User: The target is a type II toxin-antitoxin system RelE/ParE family toxin from Sphingomonas: MGASGGDQAALAGRTRPVKVRWSARATADVQRLWLFAADRDIGLAERLEDELRQRAELLAAFPNMGRRISDNGHREISLVNLQCILRYRLADDVILIIRVHHARENRETP

The starting nanobody, numbered sequentially along its chain, is: DVQLVESGGGLVQAGGSLRVSCAASGRTSSIFAMGWFRQAPGKEREFVAAIRWSNGSTYYADSVKGRFTISRDSAKNTVYLQMNSLKPEDTAVYYCAAKTARYLGGRLIINGDDYWGQGTQVTVSS

The two are predicted to dock like this:
């Protein structure tokens, strides 16, 4: 039922919130992109973090907004302002962010 | 506790334009984002566009970028989808969706409930 007790379910909706998780590789990707941006301008790195956070929040709101890219349920969205691509998949109530890479990078890199 | 009503659908020639609207009512202060989805016969419902309510940031499916514009009137709790350069492939029922959110200990929590309108038909003739 809901994640909390029945009293809260009776007063509010009965569905659980969608959570966003970041894989170890996606976390490393963000760190690398952050360092690249910060080397040019610390303000750019701060905007990168904020834009990534805001897009992850929107994915929690609309998990199917990304384009399907394979039969395994992976999806992508483009972050045009950052020239980045965010790859993710859906699992139950969780959005798992798998990779974040610059649009000019080879997307087949393991 | 959010109700959504779409309007503005209709028949339009290929290459033409059409604007659909979605008015939200009820507990609208908790709206985090609104968006448009569409479903053509025999196809699954697909994302079209979304707008984040707090700052107006917009996001589009690749298939509609450059042709469709999502916008809002926050005073009227209304979201719009301006559709230009329409193609027969855009023919679908267009659904408005909303997501609400809450703060818990300063963290933004997106609520799990989905709010949907009844849909408005858009038909693009060749």
């Amino acid at each position: 039922m809901g994640a909390s007790g029945g009293d809260q379910a009776a007063l509010a909706g009965r569905t659980r919130p969608v959570k966003v998780r970041w894989s170890a590789r996606a976390t490393a990707d963000v760190q690398r992109l952050w360092l690249f941006a910060a080397d040019r301008d610390i303000g750019l790195a701060e905007r990168l973090e904020d834009e990534l956070r805001q897009r992850a929040e929107l994915l929690a709101a609309f998990p199917n907004m990304g384009r399907r890219i394979s039969d395994n349920g992976h999806r992508e969205i483009s972050l045009v302002n950052l020239q980045c691509i965010l790859r993710y998949r859906l699992a139950d109530d969780v959005i798992l962010i798998i990779r974040v890479h610059h649009a000019r990078e080879n997307r087949e890199t393991p | 506790d959010v109700q959504l009503v779409e309007s503005g659908g209709g028949l339009v020639q290929a290459g033409g334009s059409l604007r659909v609207s979605c008015a939200a009512s009820g507990r609208t202060s908790s709206i985090f984002a609104m968006g448009w989805f569409r479903q053509a016969p025999g196809k699954e419902r697909e994302f079209v566009a979304a707008i984040r309510w707090s700052n107006g940031s917009t996001y589009y499916a690749d298939s509609v970028k450059g042709r469709f514009t999502i916008s809002r009137d926050s005073a009227k709790n209304t979201v719009y989808l301006q559709m230009n350069s329409l193609k027969p492939e855009d023919t679908a029922v267009y659904y408005c969706a909303a997501k609400t959110a809450r703060y818990l200990g300063g963290r933004l929590i997106i609520n799990g409930d989905d709010y949907w309108g009844q849909g408005t038909q858009v038909t693009v003739s060749s």

Advisor: All structures and outcomes here come from prediction, not measurement.

User: What does the nanobody replacement I110→W do in CDR3?

Advisor: Computed binding goes down. I110 rests against target A60 and A61, and tryptophan also reaches P17 and E57. But the nanobody repositions, and its Y59 trades target R55 and L58 for I77. The large ring may be hard to accommodate.

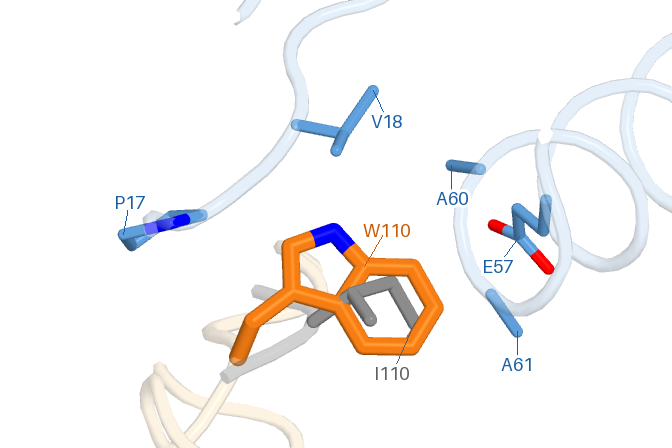
I110→W near target P17, E57, A60 and A61, with the old binder overlaid on the new pose, the old side chain gray, the new orange and target residues blue. In every panel, a dashed line is a polar contact in that particular model; the text counts only contacts that most of the models share.

User: And G112→S, also in CDR3?

Advisor: It is predicted to be tolerated. Glycine's backbone hydrogen bond to target T15 gives way to glancing contact with A12, R16 and V18. A new backbone bond from nanobody T58 to target R55 may compensate. The starting design remains the template.

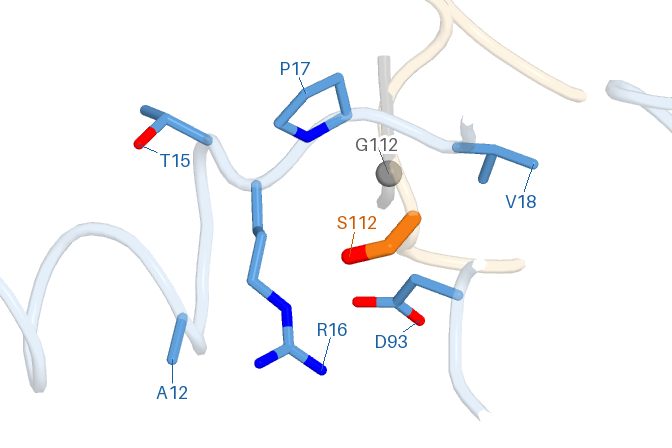
G112→S near target A12, T15, R16 and V18.

User: What about S57→F in CDR2?

Advisor: This is predicted to be advantageous and becomes the template. Serine has no lasting contact, whereas phenylalanine lies against target E51, Q54 and R55, probably covering the nonpolar stretches of these long helix side chains. The nanobody also settles differently, with its Y59 meeting target I77 and hydrogen-bonding to the S78 backbone.

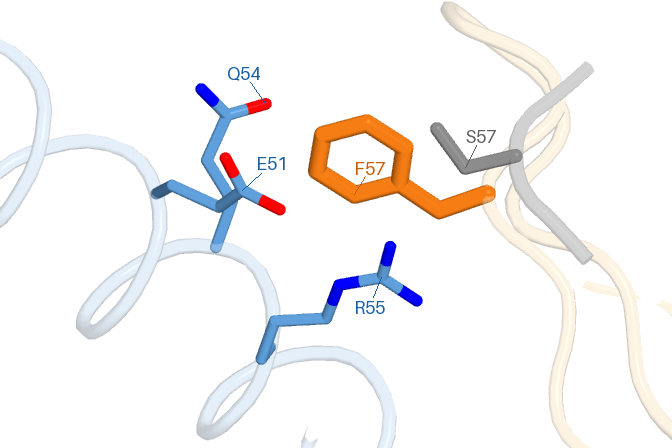
S57→F beside target E51, Q54 and R55.

User: Next, F57→N with L108→R and D114→Q in CDR3?

Advisor: Computed binding falls sharply, and no reliable complex is predicted. The template's F57 ring is gone, as is the L108 contact with target E57, while D114 has no steady partner to lose. Reduced nonpolar contact is a plausible cause, but the replacements cannot be separated.

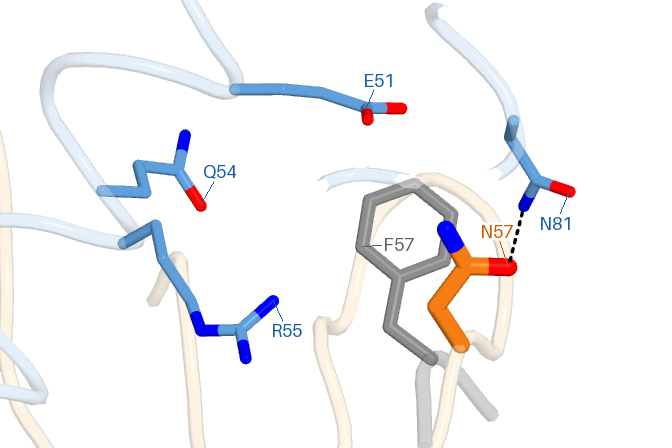
F57→N with target E51, Q54, R55 and N81.

User: How do T58→S in CDR2 and R107→E and D114→G in CDR3 fare?

Advisor: Computed binding goes up, and the template takes all three. Nanobody position 58 keeps its backbone bond to target R55, and 114 still has no steady contact. Unlike the arginine it replaces, E107 forms a salt bridge with target R21. The nanobody shifts, adding hydrogen bonds from its R52 to target Q54 and its K99 to the A61 backbone. The charge reversal is an appealing explanation, though it is not tested alone.

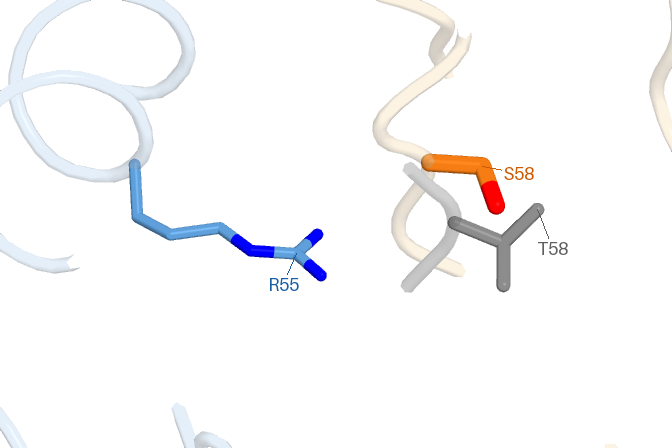
T58→S beside target R55.

User: What happens with S58→T and I110→F?

Advisor: The pair is predicted to be damaging. Position 58 bonds to target R55 either way. Phenylalanine stays against target A60 and A61 but loses isoleucine's E57 contact and backbone bond to V18. Nanobody G112 also loses its backbone bond to target R16. As with tryptophan, a ring at 110 may fit poorly, although threonine could contribute.

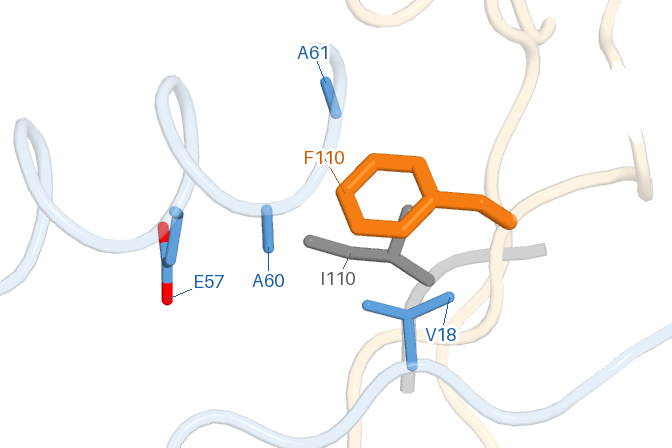
I110→F near target V18, E57, A60 and A61.

User: Consider F32→V in CDR1, R52→Y in CDR2 and I109→P in CDR3.

Advisor: These are predicted to be severely damaging, leaving no dependable pose. In the template, F32 touches target E57 and A61, R52 hydrogen-bonds to Q54 and pairs with E57, and I109 lies against P17 and K19. Valine is shorter, tyrosine lacks the charge, and proline constrains the backbone, so any could be responsible.

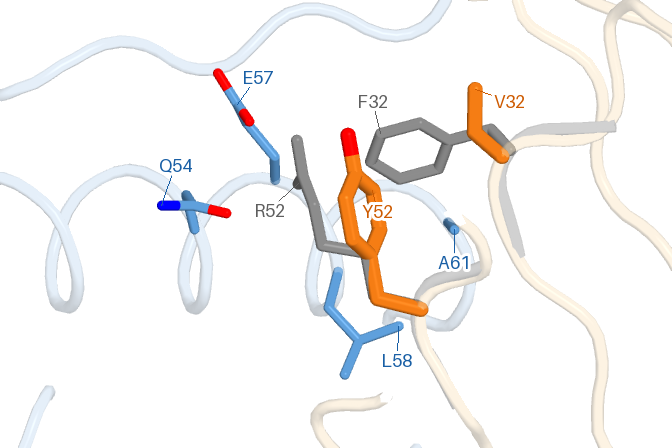
R52→Y and F32→V overlaid on the earlier pose, near target Q54, E57, L58 and A61.

User: And F32→Y, L108→N and N111→F?

Advisor: Computed binding drops steeply, with no trustworthy placement. The template's F32 and L108 both meet target E57, and its N111 meets T15. Added polarity at the first two or bulk at the third might interfere.

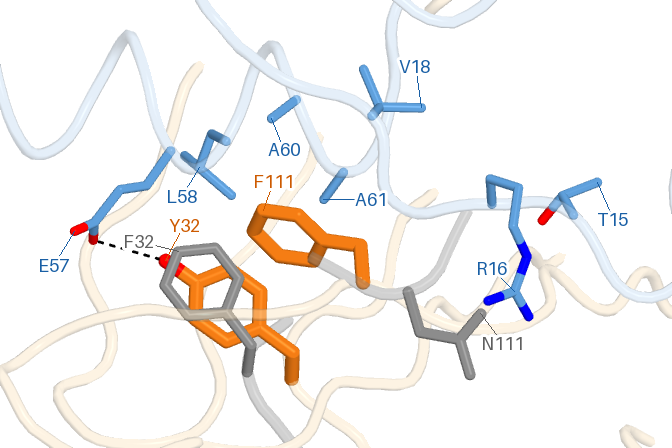
N111→F and F32→Y near target T15, R16, V18, E57 and A61.

User: What does R102→S do in CDR3?

Advisor: Computed binding is essentially unchanged, and the template stays. Neither residue holds a contact with the target, so this charge appears dispensable.

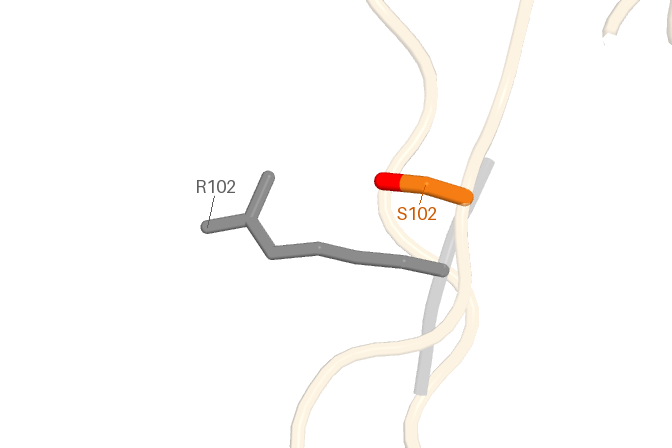
R102→S, with no target residue close enough to draw.

User: How about A50→S and F57→L in CDR2, with I109→M?

Advisor: The set is predicted to be tolerated but is not kept. Serine maintains alanine's contact with target F62. Leucine keeps Q54 and R55 without reaching E51, and methionine keeps P17 without K19. Other hydrophobic side chains apparently can serve at nanobody positions 57 and 109.

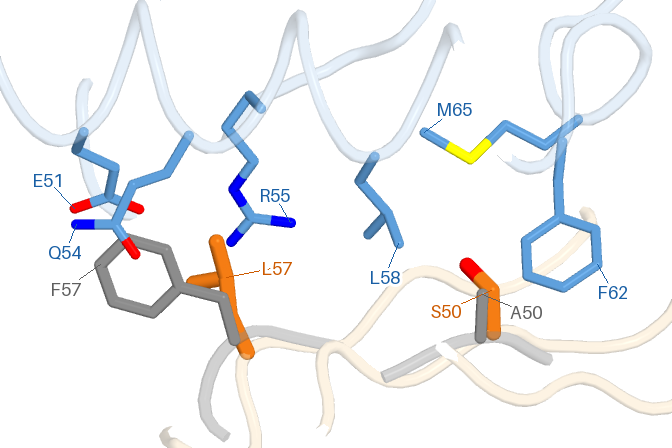
F57→L and A50→S near target E51, Q54, R55 and F62.

User: What comes of N55→D and S58→Y in CDR2, plus G112→T?

Advisor: Computed binding goes down a long way. Nanobody position 55 loses its hydrogen bond to target Q54, and 58 loses its backbone bond to R55, while F57 slips off target E51. Threonine keeps the backbone pairing with target R16 and adds contact with R16 and V18. The CDR2 losses seem to outweigh those gains.

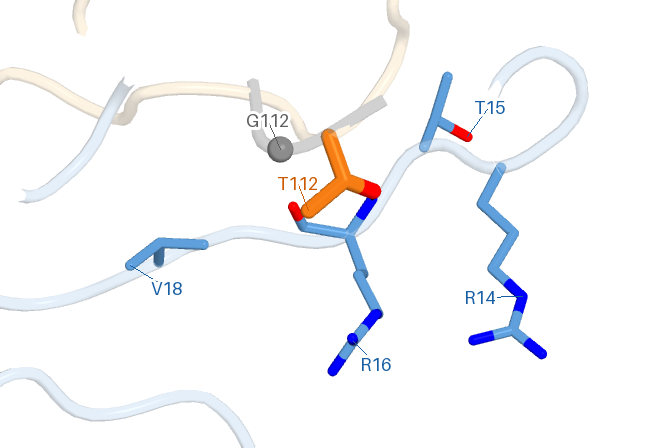
G112→T near target R14, T15, R16 and V18.

User: And G35→M, at the end of CDR1?

Advisor: It is predicted to be highly damaging, and the complex can no longer be modelled reliably. Glycine only grazes target F62, but probably leaves room for that ring, which methionine would crowd. Disturbed packing within the nanobody is also possible.

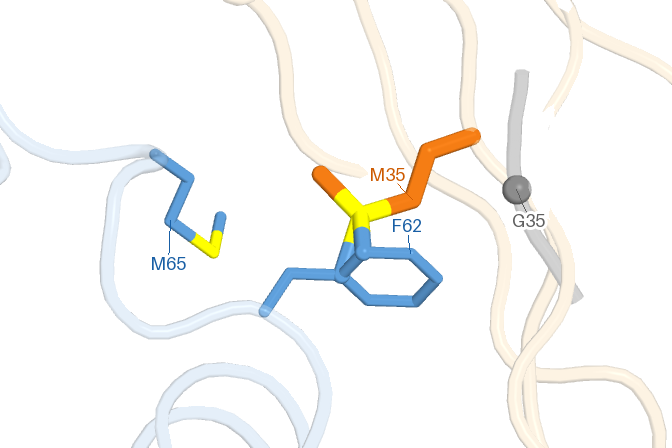
G35→M beside target F62 and M65.

User: What about I51→V in CDR2?

Advisor: The prediction is neutral, so the template stands. Both side chains make only marginal contact with target L58, which may be why shortening matters little.

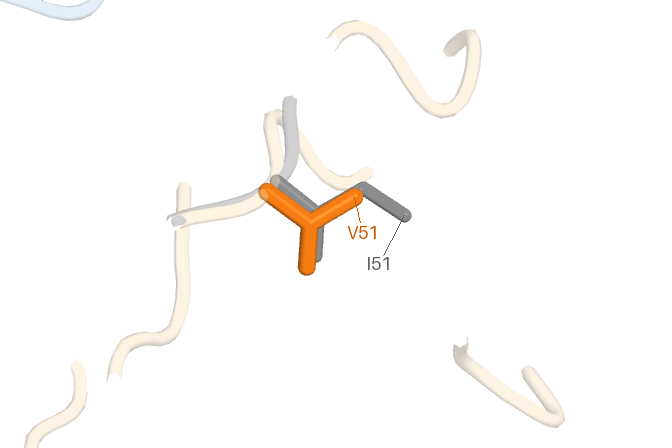
I51→V, with no target residue close enough to draw.

User: How does A101→G with R102→S turn out in CDR3?

Advisor: Computed binding goes up, and both enter the template. Neither position has a steady target contact before or after. Elsewhere, nanobody Y103 gains a hydrogen bond to target E57, A50 meets L58 and E107 meets K19, though I110 loses its E57 and A61 contacts. Since R102→S alone is neutral, glycine seems to matter, alone or with serine, perhaps by letting the loop rearrange.

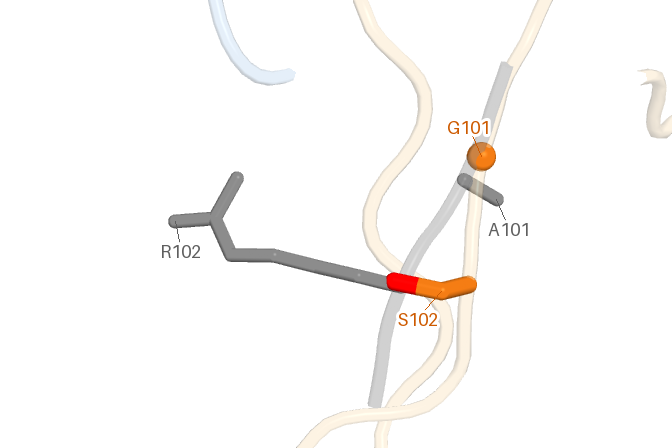
R102→S and A101→G, with no target residue close enough to draw.

User: What follows from F57→S and E107→Y?

Advisor: They are predicted to be strongly damaging, with no credible pose. Serine gives up the ring against target E51, Q54 and R55, and tyrosine cannot reproduce the salt bridge to R21. Both losses may contribute.

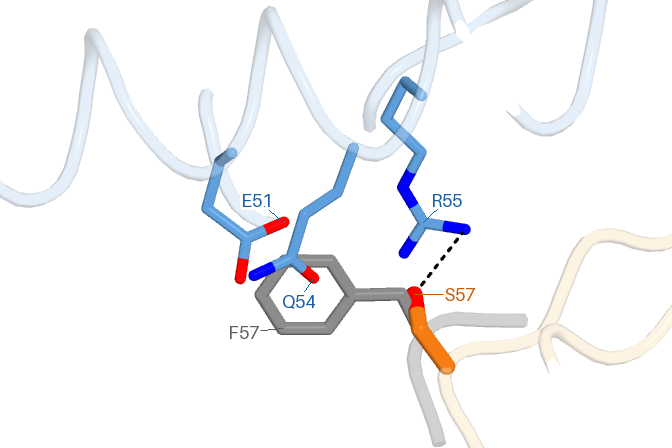
F57→S near target E51, Q54 and R55.

User: And F32→Y with Y103→N?

Advisor: Computed binding plunges, and the pose is uncertain. The template's F32 touches target E57 and A61, while its Y103 hydrogen-bonds to E57, which asparagine may be too short to reach. Every trial changing F32 fares badly, but none changes it alone.

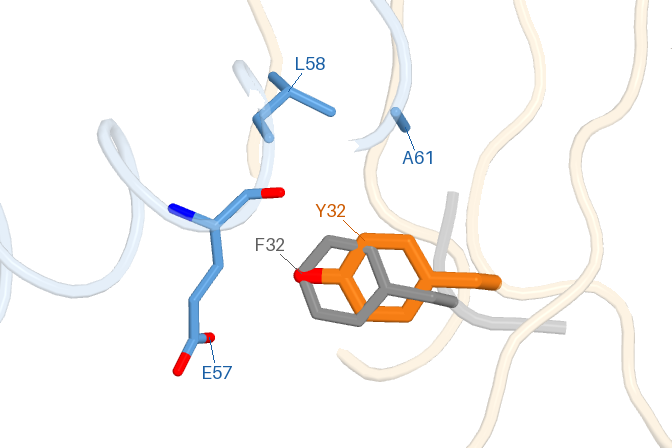
F32→Y near target E57, L58 and A61.

User: Which design is best overall, and what does this target want?

Advisor: The best carries S57→F, T58→S, A101→G, R102→S, R107→E and D114→G, and has a confidently modelled interface with far better predicted binding than the start: DVQLVESGGGLVQAGGSLRVSCAASGRTSSIFAMGWFRQAPGKEREFVAAIRWSNGFSYYADSVKGRFTISRDSAKNTVYLQMNSLKPEDTAVYYCAAKTGSYLGGELIINGDGYWGQGTQVTVSS

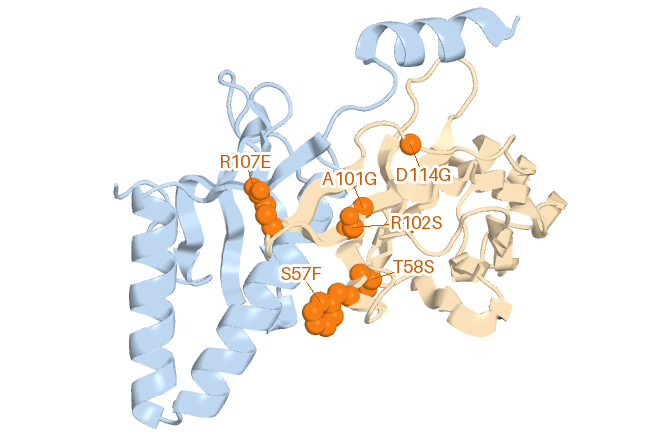
The final complex, with the target pale blue, the nanobody pale orange and side chains differing from the start as orange spheres.

Along the target's helix, the predictions favor a sizeable hydrophobic residue at nanobody position 57, against Q54 and R55, the clearest single gain. They also favor keeping nanobody N55 and R52 for hydrogen bonds to target Q54, and R52, F32, Y103 and L108 around target E57, though these are tested only in combinations. Nanobody F37, F47, A50 and Y59 form a largely nonpolar surface for target F62 and M65, with small G35 nearby.

In CDR3, the predictions favor glycine at 101, an acid at 107 facing target R21, a hydrophobic residue at 109 against P17, and backbone pairing of I110 and G112 with target V18 and R16. They disfavor bulk at nanobody position 35, aromatic rings at 110, and combinations that put a small polar residue at 57 or strip CDR2 of its hydrogen bonds.